Researcher: How does a small helical binder grip a surface that mixes aromatic and aliphatic patches with long, positively charged side chains? The target is a bacterial HxlR family transcriptional regulator.

Target: MTDPSTFRSHCPTNYALEHFGDRWTLLIIRDLLFLEKQYFREFLSGEEAISTNILSDRLKKMEKDGLIAHRSDPADARRQVYLLTDKGIDLARIMVEINRWSAKHDPFTDVPPDYARRVEEDFESVIAQAVARARAKL

Starting binder: MTEEEVEEALRIFEEAFRSVPELQNAEVEREYREYVRALAELVRDGFISLDELLEEISFKAAASDPVDRRFLLELRERLEKYFS

Predicted structure:
Amino acid sequence: MTDPSTFRSHCPTNYALEHFGDRWTLLIIRDLLFLEKQYFREFLSGEEAISTNILSDRLKKMEKDGLIAHRSDPADARRQVYLLTDKGIDLARIMVEINRWSAKHDPFTDVPPDYARRVEEDFESVIAQAVARARAKL
Amino acid sequence: MTEEEVEEALRIFEEAFRSVPELQNAEVEREYREYVRALAELVRDGFISLDELLEEISFKAAASDPVDRRFLLELRERLEKYFS
């Protein structure tokens, strides 16, 4: 286990903030978990318009933190594919809860109605499907 | 890509940037330099391949105004030629 001696504290809330308390890390996790993105250029294509510099910085930090890994794409050796580690996949439930909270409170939400319904009616299935898809890529 | 190759990518950037007089501006040059440095360092560190760097430059060129596009396509061509 790596000792993150640079953390401000070991409070569990602060531990989470040190990992994904910025405005970009959760979006990259969203891309990996829900949008089936795996390539650097795909992460750049989001509506939120992350810059190349910020994306570079975030991918390096997320790998150092143990949330993601990358490897040569077995289907195309000219590309690197990104994937969630088990630690990163453990965020799947948290991500679905965030989406549930946001869809409830944002009158302009772009969440598809069928997804919103599934989260309310079939919450555990939504999480299990995201986890299974992410694990299949390991 | 080595540290030395990152520096060579930056020299190639400078040559390509100078080849488009209409784009000359210190702030614009600084922004593109940081862009090229970030991509080159990603290749050096194994986070993307050279092909992915070239693809990103092509994508940015397609989304840019004509003057910027000319510079970015020239940059891509020079990087590909040198590193291929």

Modeller: It has to cover those patches while accommodating the charges. Every structure and outcome here is computed, not measured.

Researcher: Does E34D, in the binder's second helix, strengthen binding?

Modeller: No, predicted binding stays about the same. Either acid only grazes target N53, so side-chain length seems to matter little here. The starting design stays.

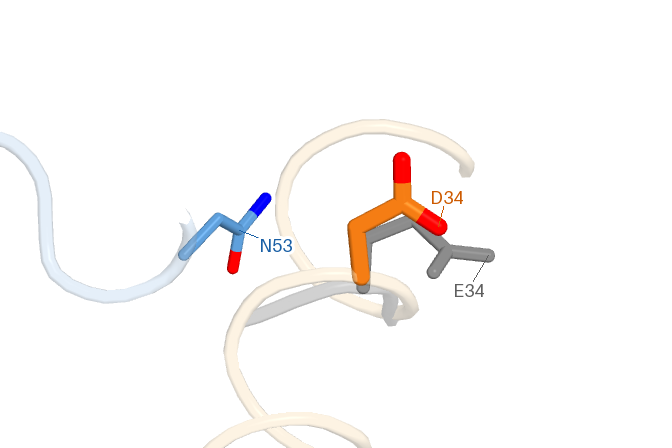
E34D beside target N53, with the old side chain gray, the new one orange and target residues blue. Dashes in these pictures mark polar contacts in a single prediction; the discussion ignores those that don't recur across predictions.

Researcher: Following K60R, in the binder's third helix, how does it compare?

Modeller: It is predicted to bind comparably. Both side chains are positive and neither keeps a steady target contact. The edit is left out.

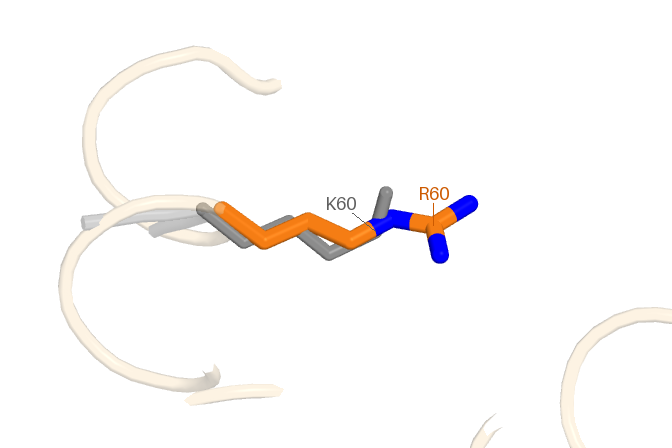
K60R, with no target residue close enough to draw.

Researcher: Is F47T, in the loop between those helices, a gain?

Modeller: No, it is a large predicted loss. Binder F47 lies against target L59, K60, E63, H70 and Y82, and its backbone hydrogen-bonds to Y82. With threonine, the complex cannot be placed reliably. A small polar group probably cannot fill the ring's space.

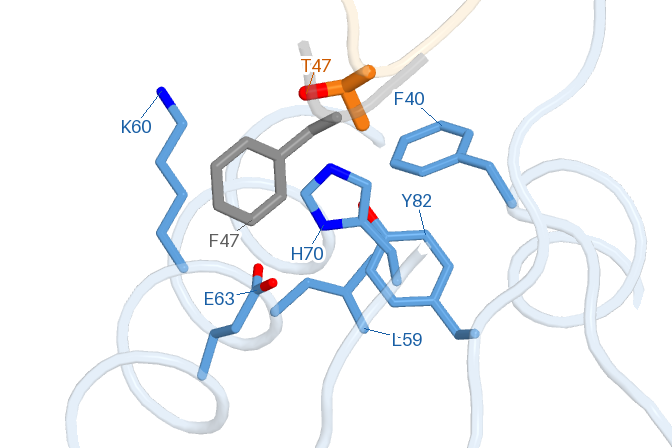
F47T with target F40, L59, K60, E63, H70 and Y82.

Researcher: Is E52K, in the third helix, the better binder?

Modeller: No, it is predicted to be far worse. Binder E52 rests against target R79 and Q80 and hydrogen-bonds to the Q80 backbone. The variant's placement is uncertain, but lysine cannot accept a hydrogen bond and brings positive charge toward arginines.

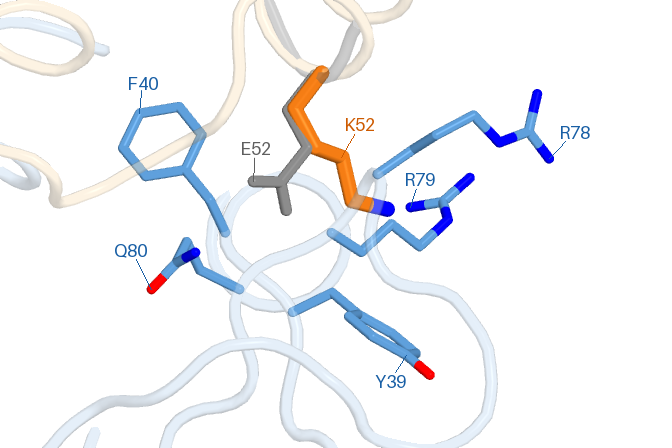
E52K laid onto the earlier pose, with target Y39, F40, R78, R79 and Q80.

Researcher: Would you expect Y35H/F47M to help?

Modeller: No, it should hinder engagement, and no dependable arrangement emerges. Histidine shrinks the second-helix ring that covers target T52, while methionine replaces the loop's flat ring with a flexible chain. Either could be responsible.

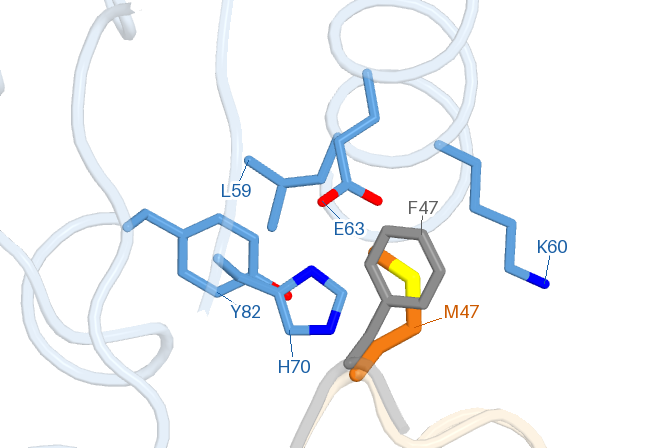
F47M with target L59, K60, E63, H70 and Y82.

Researcher: Any penalty from E52A/E55D?

Modeller: Yes, a large predicted penalty, with no trustworthy pose. Alanine cannot make the side-chain hydrogen bond to target Q80. Binder E55, a helical turn further on, forms salt bridges with target R41 and R79, and aspartate has less reach. Their effects cannot be separated here.

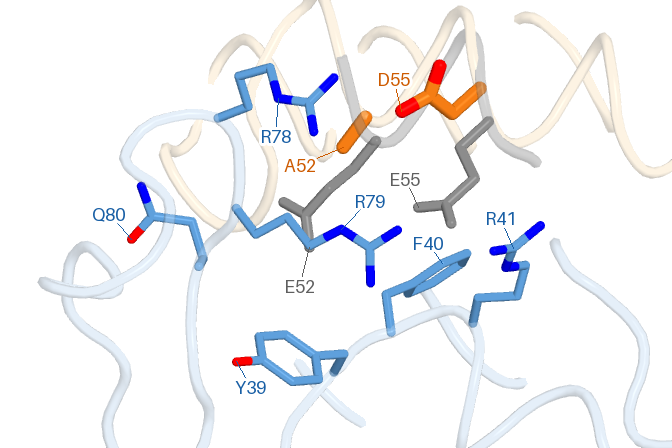
E52A/E55D with target Y39, F40, R41, R78, R79 and Q80.

Researcher: Does F47Y/E55I strengthen binding?

Modeller: No, predicted binding gets much weaker and the docking is unresolved. Tyrosine adds a hydroxyl to a closely surrounded ring, and isoleucine puts a branched, uncharged group by target R41. Neither can be blamed individually.

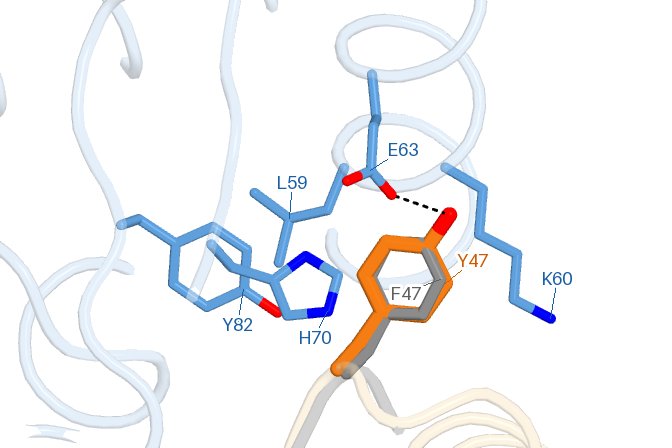
F47Y with target L59, K60, E63, H70 and Y82.

Researcher: How does the binder compare following E56Y, also in the third helix?

Modeller: It is predicted to bind far worse. Binder E56 leans on target L44, while the tyrosine variant finds no convincing fit. The ring may be too bulky, or the charge may be missed. The starting design still leads.

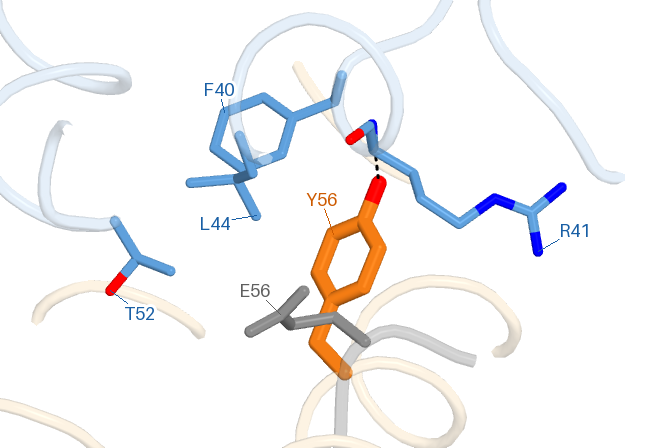
E56Y with target F40, R41, L44 and T52.

Researcher: Should S49T/E55Y count as a gain?

Modeller: Yes, a large predicted gain, making it the best design so far. In the binder's loop, threonine keeps serine's hydrogen bond to the target R78 backbone and adds packing against R78 and R79, plausibly through its methyl. Binder Y55 gives up both salt bridges but still lies against target R41, and aromatic rings often pair well with arginine. So charge at 55 is dispensable in this pairing, though the credit cannot be divided.

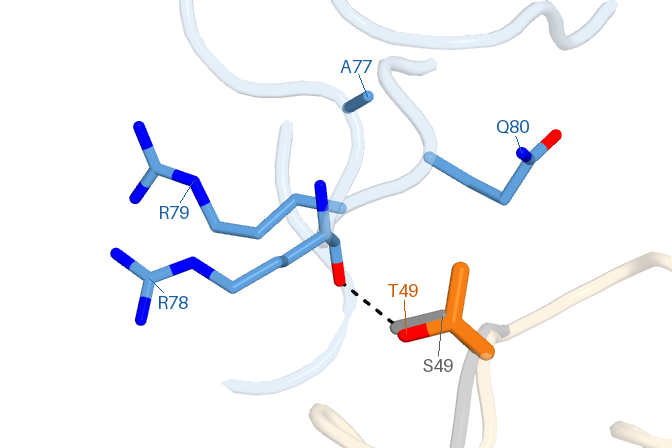
S49T with target A77, R78, R79 and Q80.

Researcher: Building on that, is D45Q/F59M the better binder?

Modeller: No, it is predicted far worse, without a reliable pose. Binder D45, ending the second helix, forms a salt bridge with target K60 that neutral glutamine cannot. Methionine removes the third-helix ring that meets target R41. Either loss could matter, and both edits are dropped.

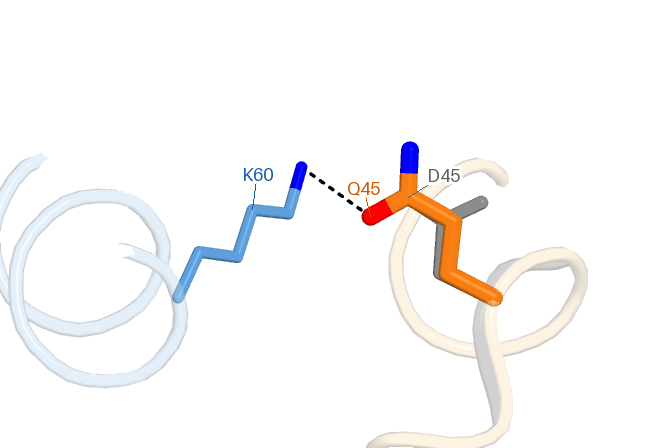
D45Q with target K60.

Researcher: Would Y35W help the binder engage?

Modeller: Yes, it should help, and it is carried forward. Tryptophan covers target T52 as tyrosine did, and binder E56 now also touches target F40. The broader ring may seat the helix more snugly.

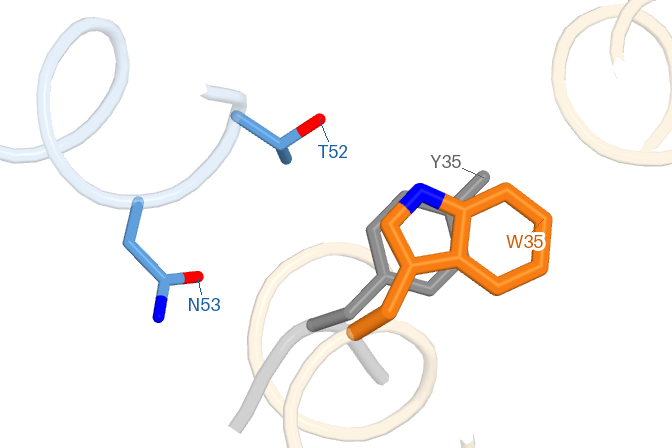
Y35W with target T52 and N53.

Researcher: Any penalty from E8L, in the first helix?

Modeller: None predicted, and no bonus either. Neither residue has a lasting target contact, so leucine has no evident partner. It is not kept.

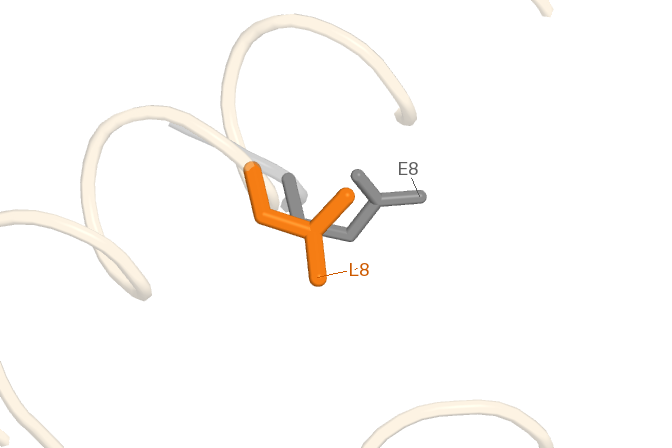
E8L, with no target residue near enough to show.

Researcher: Does E52H strengthen binding?

Modeller: No, predicted binding weakens sharply and the pose becomes doubtful. Glutamate still sits against target R79 and hydrogen-bonds to the Q80 backbone. Histidine, like lysine and alanine, lacks the carboxylate that this spot seems to need.

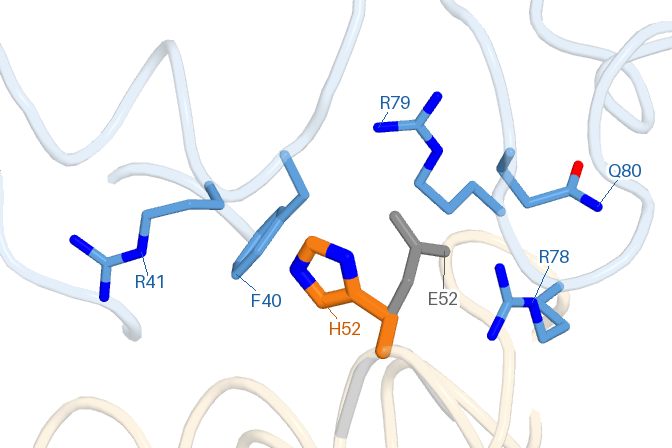
E52H laid onto the earlier pose, with target F40, R41, R78, R79 and Q80.

Researcher: Following A38V, in the second helix, how does the binder compare with the best design so far?

Modeller: It is predicted to bind better, so the edit stays. Alanine touches only target N53, whereas valine reaches T52 too. Its extra methyls probably fill spare room near binder W35.

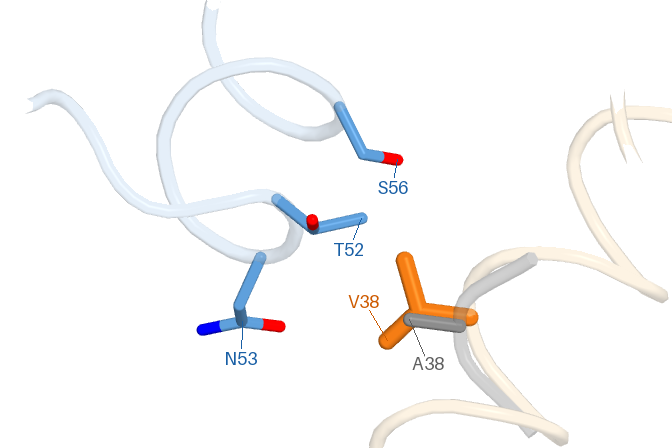
A38V with target T52, N53 and S56.

Researcher: Is V38A/T49S a gain?

Modeller: No, it is a large predicted loss, and is discarded. Alanine gives up target T52. Serine keeps the hydrogen bond to target R78 but loses the packing on R78 and R79. The drop exceeds the gain from A38V alone, which suggests that threonine's methyl contributes too.

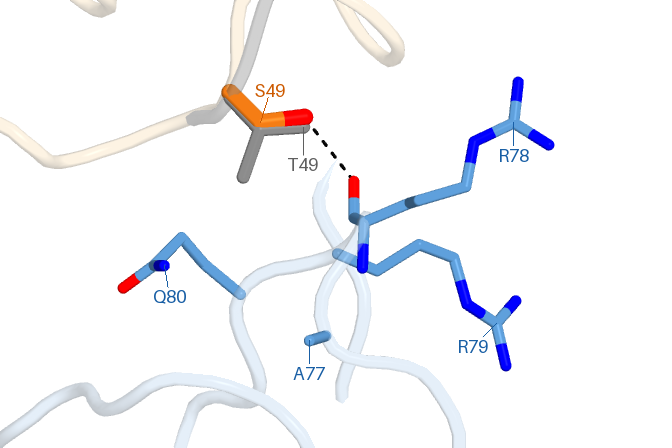
T49S with target A77, R78, R79 and Q80.

Researcher: Is E41L, in the second helix, the better binder?

Modeller: No, it is predicted to be comparable. Both residues merely brush target K60. Binder R44 no longer sits near that like charge, but this brings no evident benefit, so the edit is not adopted.

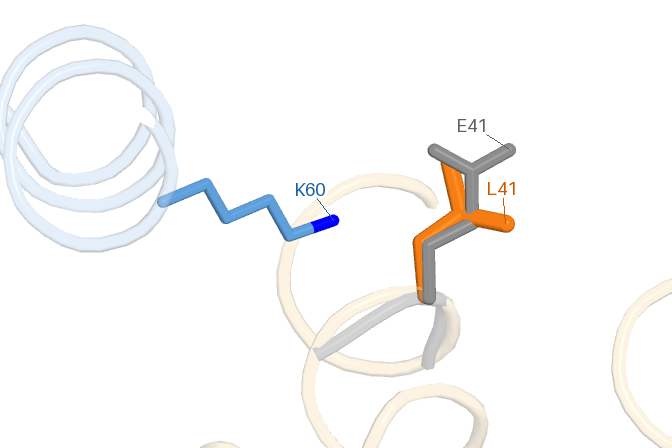
E41L with target K60.

Researcher: Which design is best overall?

Modeller: The one carrying Y35W/A38V/S49T/E55Y. It has a confidently modelled interface and is predicted to bind far better than the start.

Final binder: MTEEEVEEALRIFEEAFRSVPELQNAEVEREYREWVRVLAELVRDGFITLDELLYEISFKAAASDPVDRRFLLELRERLEKYFS

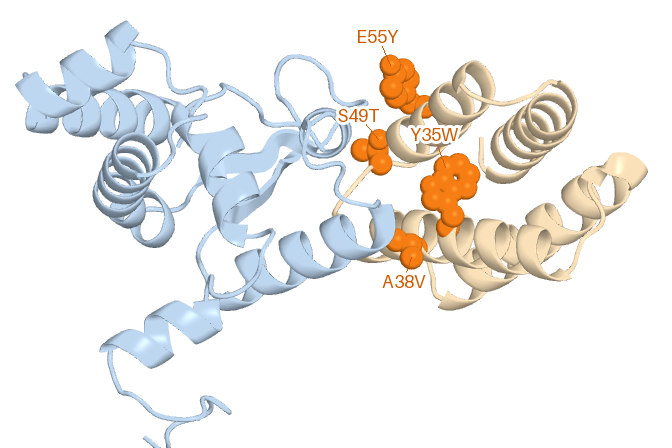
The final complex, with the target pale blue, the binder pale orange and side chains that differ from the start as orange spheres.

Researcher: What does this target want from a binder?

Modeller: The predictions favor phenylalanine at binder position 47, against target L59, K60, E63, H70 and Y82, and glutamate at 52, bonded to the target Q80 backbone. Over target T52 and N53, they favor a broad ring at 35 and a small branched side chain at 38. Threonine at 49 against target R78 and R79 is favored together with tyrosine at 55 against R41.

They also favor keeping binder E56, which finally touches target F40 and forms a salt bridge with R41. Less certainly, they support D45 opposite target K60 and F59 against R41. Binder L39, L42 and I48 add nonpolar contact but are untested.

Avoid a small polar residue at 47, lysine or histidine at 52, and tyrosine at 56. The edits at binder positions 8, 34, 41 and 60, which have little or no target contact, make little predicted difference.